# A nanobody against a Pasteurellaceae DUF1320 protein

A tryptophan projecting from a helix, with a tyrosine beside it, marked the site addressed on this DUF1320 domain-containing protein from Pasteurellaceae. The binder was a nanobody of 112 residues. All structures and binding changes described here came from computer prediction, and none was measured at the bench.

Target sequence: MYVTIDELTTAFARKTLVQLSNDEPTATEPNLTVLDTAIKVAEERIDAALRSRYTLPLTQVPTLISQHALTLARYWLYARRPETKMPETVKETYTQAVKELEQIANGKLHLGIAESAVEKSNDLLPDNSEYEVRATQRINTDGY

Starting nanobody: EVQLVESGGGLVQAGGSLRLSCVASGISISNSVMAWYRQPPGNERDWVATIVGRGSFYADSVKGRFTVSRDNAKNTLYLQMNSLEPEDTATYYCWDFELHIWGQGTLVTVSS

Co-folded model of the target and the binder:
């Protein structure tokens, strides 16, 4: 698990989650089943990107992965209701998250954790000694 | 050019079964988040099912009756619909989350 329902509800406005997770306009509470589905969809997308290079489940979840899970879950909540206007920032952050996941899948971006032995033979690895933590995970990433 | 083309719709009696197909061209769907949506006559599109990685997810109204799957070799997304009810009458669309594109839709009519 990369993110909890509590983390999702802390990260995004309650009113937005109530609106996106319910089909009835009069709902006053988030639909926890819908939120859980959004998280699980996000986690499966991340696992699909990681599966070729990492042993899953991850023993340590980098902050980058938890952040992507939040971004993808929010996107799915908007997409679940295709007639709802999606804010530009939701679409842009989703697109960026997918680009980074593909870079991880292709070995162009490393998480700084153990990879599967099969994939290590095919990649140039960055130096993963105690180089700057932010620089090790996301060199010069500023759009999120 | 990237296209999604749905097919397999038609008229079916309540309790019947139907399998929809969505053939993708111009892109591989193997790692994408793909979904089925439906638009009942006179209503907005509703989410039906999502497939991603090894996971399949369903709206409550179709859970247990519908199965989403894909054949990566044929680059095709499927929706198996069993125990059809009149309220399942809709135009069914496939959707690719990462390309933000819709297919043209295929009409399913379930008679009582």
């Amino acid at each position: 698990m990369y993110v909890t329902i509590d983390e999702l509800t802390t990260a995004f406005a309650r009113k937005t989650l109530v609106q996106l997770s319910n089909d009835e306009p009069t709902a006053t509470e988030p639909n926890l089943t819908v939120l859980d589905t959004a998280i699980k969809v996000a986690e499966e997308r991340i696992d699909a990107a990681l599966r070729s290079r990492y042993t899953l489940p991850l023993t340590q979840v980098p902050t980058l992965i938890s952040q992507h899970a939040l971004t993808l879950a929010r996107y799915w909540l908007y997409a679940r209701r295709p007639e709802t206007k999606m804010p530009e920032t939701v679409k842009e952050t989703y697109t960026q998250a997918v680009k980074e996941l593909e870079q991880i899948a292709n070995g162009k971006l490393h998480l700084g954790i153990a990879e599967s032995a099969v994939e290590k033979s095919n990649d140039l690895l960055p130096d993963n000694s105690e180089y700057e933590v932010r620089a090790t995970q996301r060199i010069n990433t500023d759009g999120y | 050019e990237v296209q999604l083309v749905e097919s397999g719709g038609g008229l079916v009696q309540a309790g019947g079964s139907l399998r929809l197909s969505c053939v993708a061209s111009g892109i591989s769907i193997s790692n994408s988040v793909m979904a089925w949506y439906r638009q009942p006559p006179g209503n907005e599109r509703d989410w039906v099912a999502t497939i991603v990685g090894r996971g399949s997810f369903y709206a409550d109204s179709v859970k247990g009756r519908f199965t989403v799957s894909r054949d990566n070799a044929k680059n095709t997304l499927y929706l198996q619909m069993n125990s059809l009810e009149p309220e399942d009458t809709a135009t069914y669309y496939c959707w690719d989350f990462e390309l933000h594109i819709w297919g043209q839709g295929t009409l399913v009519t379930v008679s009582s």

Residues are numbered sequentially along each chain, without an antibody numbering scheme. At the start, the target's Trp76 touched the binder's Trp47, Thr50 and Phe97, while CDR2 lay along the target helix bearing Val41, Glu44 and Arg45. Each candidate was built on, and compared with, the best design so far, called the template.

## 1. Val52Asn and Gly53Ala

With Val52Asn and Gly53Ala in CDR2, predicted affinity decreased sharply. Val52 had rested against the target's Val41, Glu44 and Arg45, and Gly53 had grazed its Glu44 and Ala48. The candidate had no reliable pose. A polar amide may have suited the valine's niche poorly, or the added methyl may have crowded the helix.

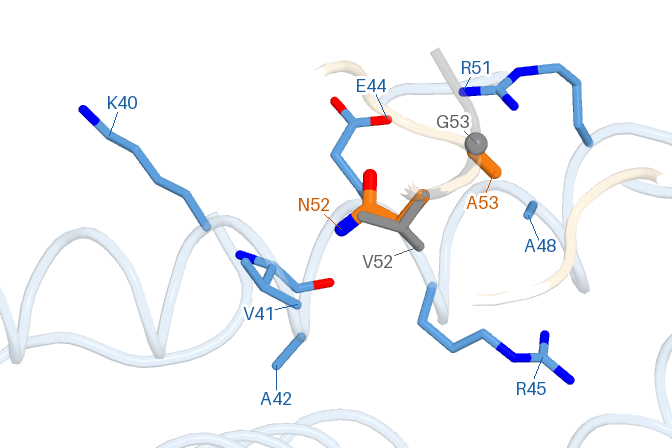
Val52Asn and Gly53Ala laid onto the template's pose near target Val41, Glu44, Arg45 and Ala48, with old side chains gray, new ones orange and target residues blue. Only one of the repeated predictions is pictured each time, with dashes for its possible hydrogen bonds; the text counts only contacts that most of the models share.

## 2. Thr50Arg

Thr50Arg, also in CDR2, was predicted to destabilize the complex severely. The small threonine had touched the target's Val41 and hydrogen-bonded to its Trp76. No trustworthy pose emerged with arginine, whose long, charged side chain probably could not fit between them.

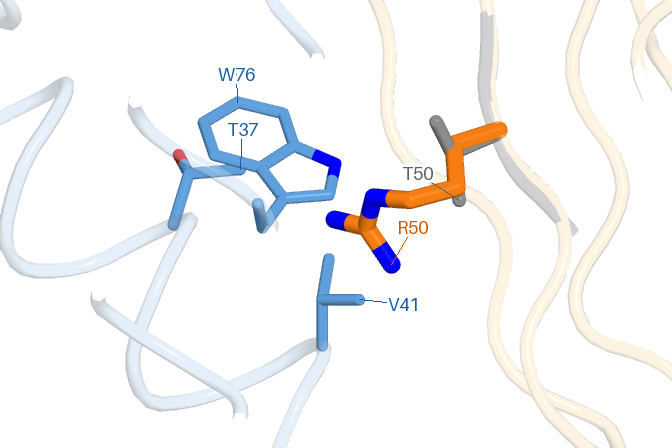
Thr50Arg laid onto the template's pose, with target Thr37, Val41 and Trp76.

## 3. Val33Tyr and Phe97Leu

The modelled interaction got stronger with Val33Tyr in CDR1 and Phe97Leu in CDR3. Valine had touched only the target's Arg45, whereas tyrosine also reached its Val41 and Tyr94. Leucine kept the backbone hydrogen bond to target Tyr75 but gave up phenylalanine's packing against Tyr75, Trp76 and Ala79. Elsewhere, the binder's Glu98 gained a hydrogen bond to target Tyr94, and its Thr50 and Val52 left target Val41. The tyrosine's reach was a plausible benefit, though neither replacement was tested alone. This candidate became the template.

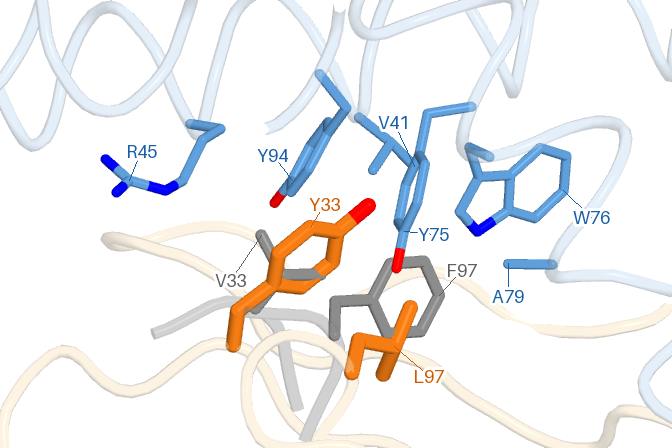
Val33Tyr and Phe97Leu with target Val41, Arg45, Tyr75, Trp76, Ala79 and Tyr94.

## 4. Gly53Val and Phe57Leu

The predicted effect of Gly53Val with Phe57Leu was strongly negative, and the binder could not be placed with confidence. In CDR2, Phe57 had covered the target's Thr37, Lys40, Val41 and Glu44. Leucine offered less surface for that job, while valine put a branched side chain close to the helix. Either could have been responsible.

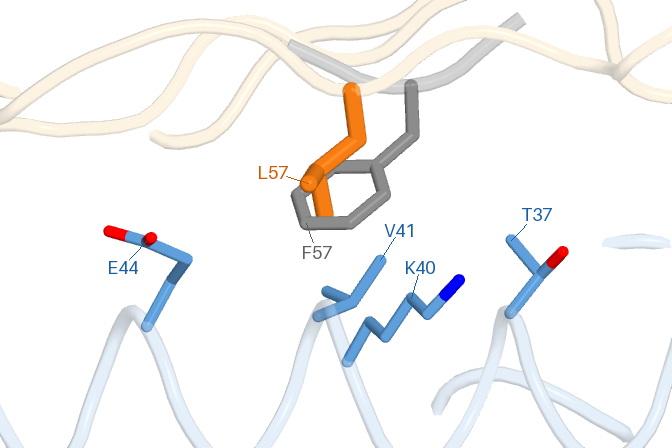
Phe57Leu with target Thr37, Lys40, Val41 and Glu44.

## 5. Glu98Asp

Glu98Asp in CDR3 increased predicted affinity. Both acids formed a salt bridge with the target's Arg45, and both touched and hydrogen-bonded to its Tyr94, so the contacts did not explain the gain. Being one methylene shorter, aspartate may have held the same partners with less loss of flexibility. It was carried into the template.

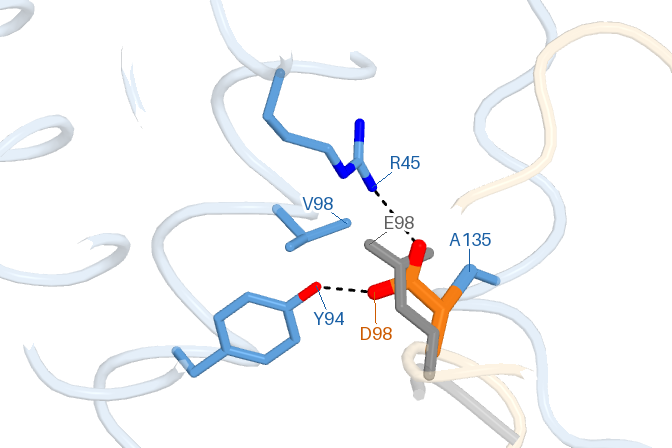
Glu98Asp with target Arg45, Tyr94 and Val98.

## 6. Gly53Lys

Gly53Lys made the modelled interaction much weaker. Glycine had sat just within reach of the target's Glu44 and Ala48, but lysine found no lasting partner, despite the nearby acid. The pose shifted, and the binder's Tyr33, Tyr37 and Trp47 lost contact with target Val41, Pro82 and Arg80, respectively. There was apparently too little room for the side chain.

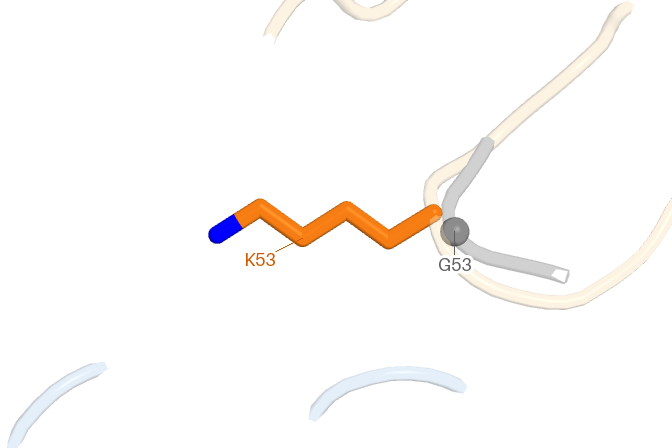
Gly53Lys with the old binder laid onto the new pose, where no target residue is near enough to be drawn.

## 7. Tyr33Ile and Phe57Tyr

Predicted affinity decreased with Tyr33Ile and Phe57Tyr. Isoleucine retained the target's Val41 and Arg45 but fell short of its Tyr94. Tyr57 kept target Thr37 and Val41 while losing Lys40 and Glu44. The pose moved and gained contacts elsewhere, including a backbone hydrogen bond from the binder's Asn31 to target Arg45, but these seemingly did not offset the reduced packing.

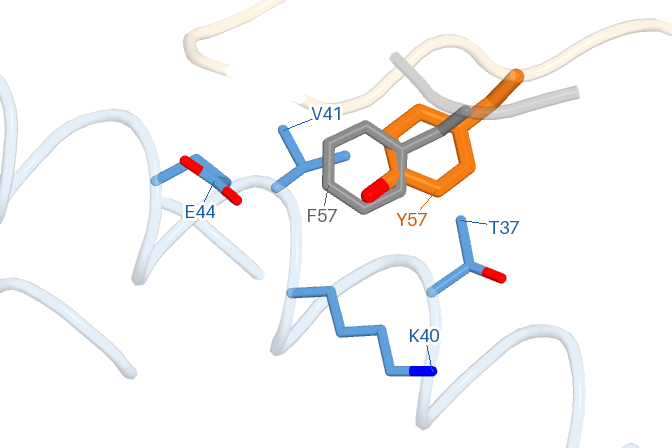
Phe57Tyr with target Thr37, Lys40, Val41 and Glu44.

## 8. Arg54Tyr and Asp98Phe

Together, Arg54Tyr and Asp98Phe were predicted to destabilize the complex greatly, leaving no dependable pose. In CDR2, Arg54 had made a backbone hydrogen bond to the target's Glu44 and lain against its like-charged Arg51. Tyrosine might have relieved that repulsion, but phenylalanine could make neither of Asp98's polar links to target Arg45 and Tyr94. Losing them was a likely, though unisolated, cause.

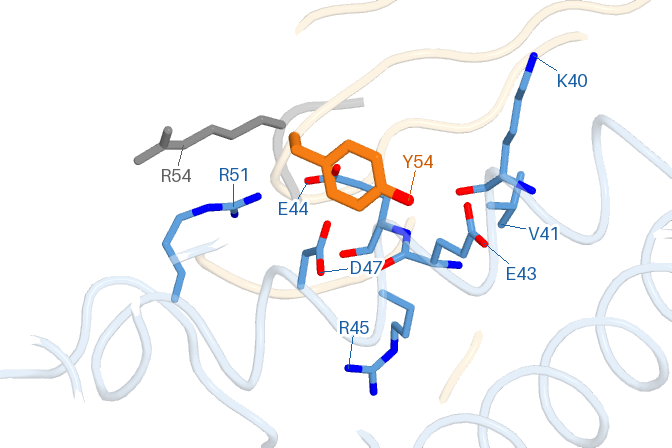
Arg54Tyr laid onto the template's pose, with target Glu44, Arg45, Asp47 and Arg51.

## 9. Tyr33Trp and Thr50Asn

Tyr33Trp combined with Thr50Asn had a negative predicted effect. Tryptophan kept all of the tyrosine's partners and added the target's Tyr75 and Trp76. Asparagine touched Trp76 but lacked threonine's hydrogen bond to it. The lost bond or the bulkier ring may have been the cost, and wider contact was not enough to compensate.

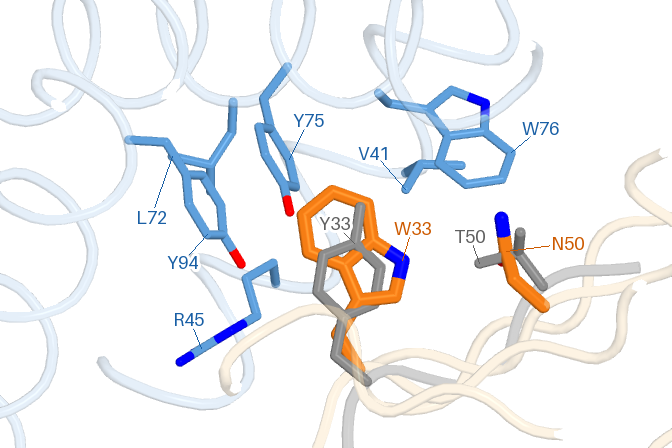
Tyr33Trp and Thr50Asn with target Val41, Arg45, Tyr75, Trp76 and Tyr94.

## 10. Tyr33Val and Leu99Arg

With Tyr33Val and Leu99Arg, the modelled interaction got weaker. The restored valine touched only the target's Arg45, giving up Val41 and Tyr94, and the binder's Thr50 lost its hydrogen bond to target Trp76. Position 99 in CDR3 made no persistent contact as either residue. This pointed toward the missing ring, although an effect of the added charge was not excluded.

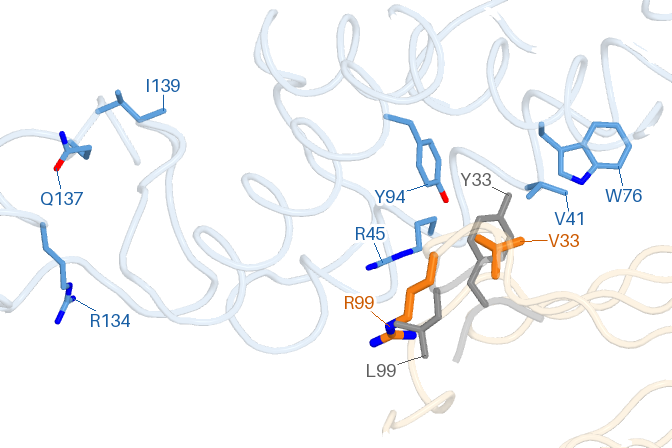
Tyr33Val and Leu99Arg with target Val41, Arg45, Trp76, Tyr94 and Arg134.

## 11. Leu97Tyr

Leu97Tyr was predicted to stabilize the complex. Leucine had supplied only a backbone hydrogen bond to the target's Tyr75. Tyrosine kept it, restored the starting phenylalanine's packing against target Tyr75, Trp76 and Ala79, and added a hydrogen bond to Trp76. The binder's Thr50 and Val52 also returned to target Val41. A ring with a polar tip seemed well matched to this aromatic patch, and the candidate became the template.

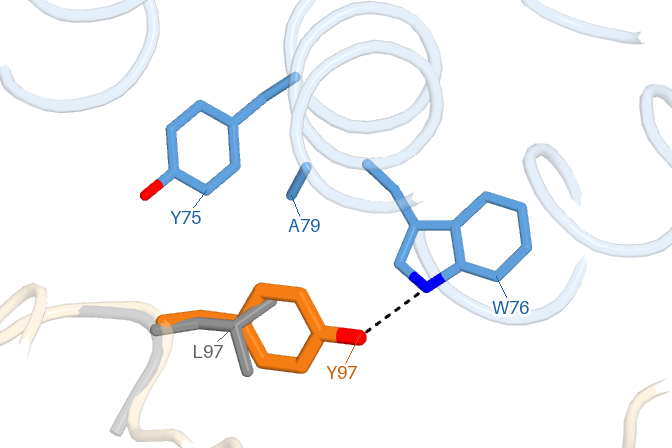
Leu97Tyr with target Tyr75, Trp76 and Ala79.

## 12. Asp98Tyr and Leu99Ile

Asp98Tyr and Leu99Ile brought a large decrease in predicted affinity. The salt bridge to the target's Arg45 and the hydrogen bond to its Tyr94 gave way to packing against target Val98, and the binder's Tyr33 also lost Tyr94. Position 99 remained out of steady contact, so removal of the acid was the likelier explanation, as in candidate 8.

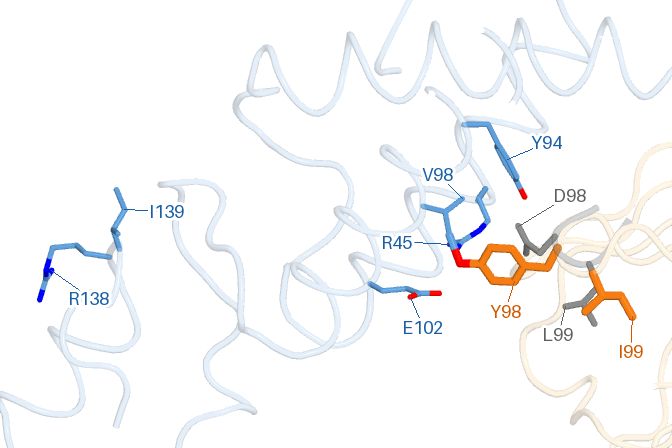
Asp98Tyr and Leu99Ile with target Arg45, Tyr94, Val98 and Glu102.

## 13. Ile27Val

Ile27Val in CDR1 left predicted affinity essentially unchanged. Neither side chain engaged the target consistently, so trimming one carbon presumably mattered little. The template was retained.

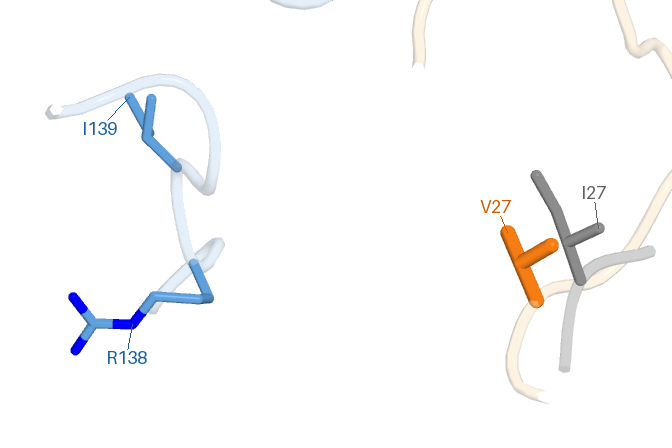
Ile27Val with target Arg138 and Ile139.

## 14. Gly53Ala

On its own, Gly53Ala weakened the modelled interaction. Alanine brushed the target's Glu44 and Ala48 as glycine had, but the binder's Val52 lost target Val41 and Arg45, and its Phe57 lost target Glu44. Even a methyl group appeared to ease CDR2 off the helix, perhaps through crowding or by restricting the backbone.

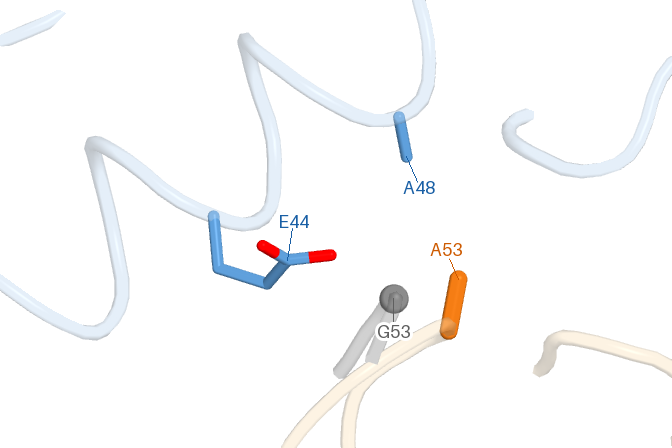
Gly53Ala with target Glu44 and Ala48.

## 15. Asn31Gln

The predicted effect of Asn31Gln in CDR1 was about neutral. Neither amide had a steady target partner. The binder's His100 stopped packing against target Tyr75, with no evident cost, and the template stayed as it was.

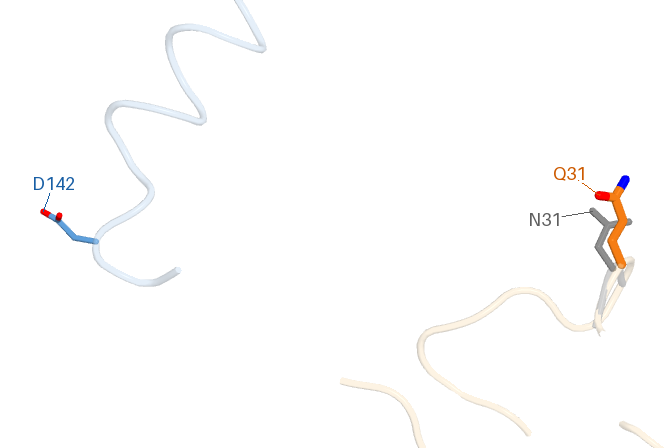
Asn31Gln with target Asp142.

## 16. Tyr33Arg

Tyr33Arg made the modelled interaction far weaker, and no credible pose was found. Tyrosine had spanned the target's Val41, Arg45 and Tyr94. Arginine removed that ring and would have brought a positive charge next to Arg45, probably a mismatch in both shape and charge.

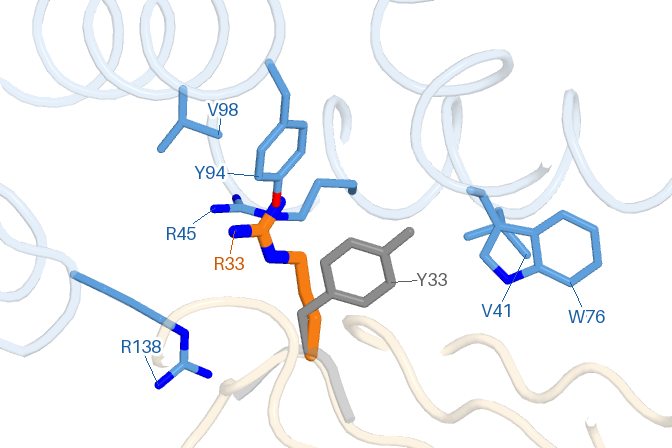
Tyr33Arg laid onto the template's pose, with target Val41, Arg45, Trp76 and Tyr94.

## The resulting design

Candidate 11 was the best overall, carrying Val33Tyr, Phe97Tyr and Glu98Asp relative to the start. Its predicted affinity was much higher than the starting nanobody's, and its interface was modelled with confidence.

Final nanobody: EVQLVESGGGLVQAGGSLRLSCVASGISISNSYMAWYRQPPGNERDWVATIVGRGSFYADSVKGRFTVSRDNAKNTLYLQMNSLEPEDTATYYCWDYDLHIWGQGTLVTVSS

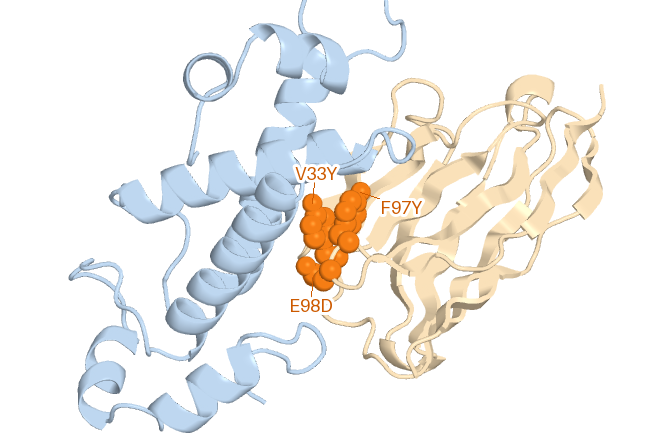
The final complex, with the target pale blue, the binder pale orange and side chains that differ from the start as orange spheres.

## What the target wants

The predictions favored two tyrosines and a short acid on the binder. Tyr33 spanned the target's Val41, Arg45 and Tyr94, Tyr97 fitted its Tyr75, Trp76 and Ala79, and Asp98 paired with its Arg45 and Tyr94.

In CDR2, they favored keeping a small hydrogen-bonding Thr50, a flexible Gly53, and nonpolar Val52 and Phe57, although the last two were replaced only in pairs. The binder's framework residues Tyr37, Glu44, Trp47 and Trp102 contacted the target between Trp76 and Glu83, and its His100 met target Tyr75 and Lys91, but none was varied.

The predictions argued against arginine at binder positions 33 and 50, adding a side chain at 53 and, on evidence from paired replacements, a ring in place of the acid at 98. Conservative changes at 27 and 31 made little predicted difference.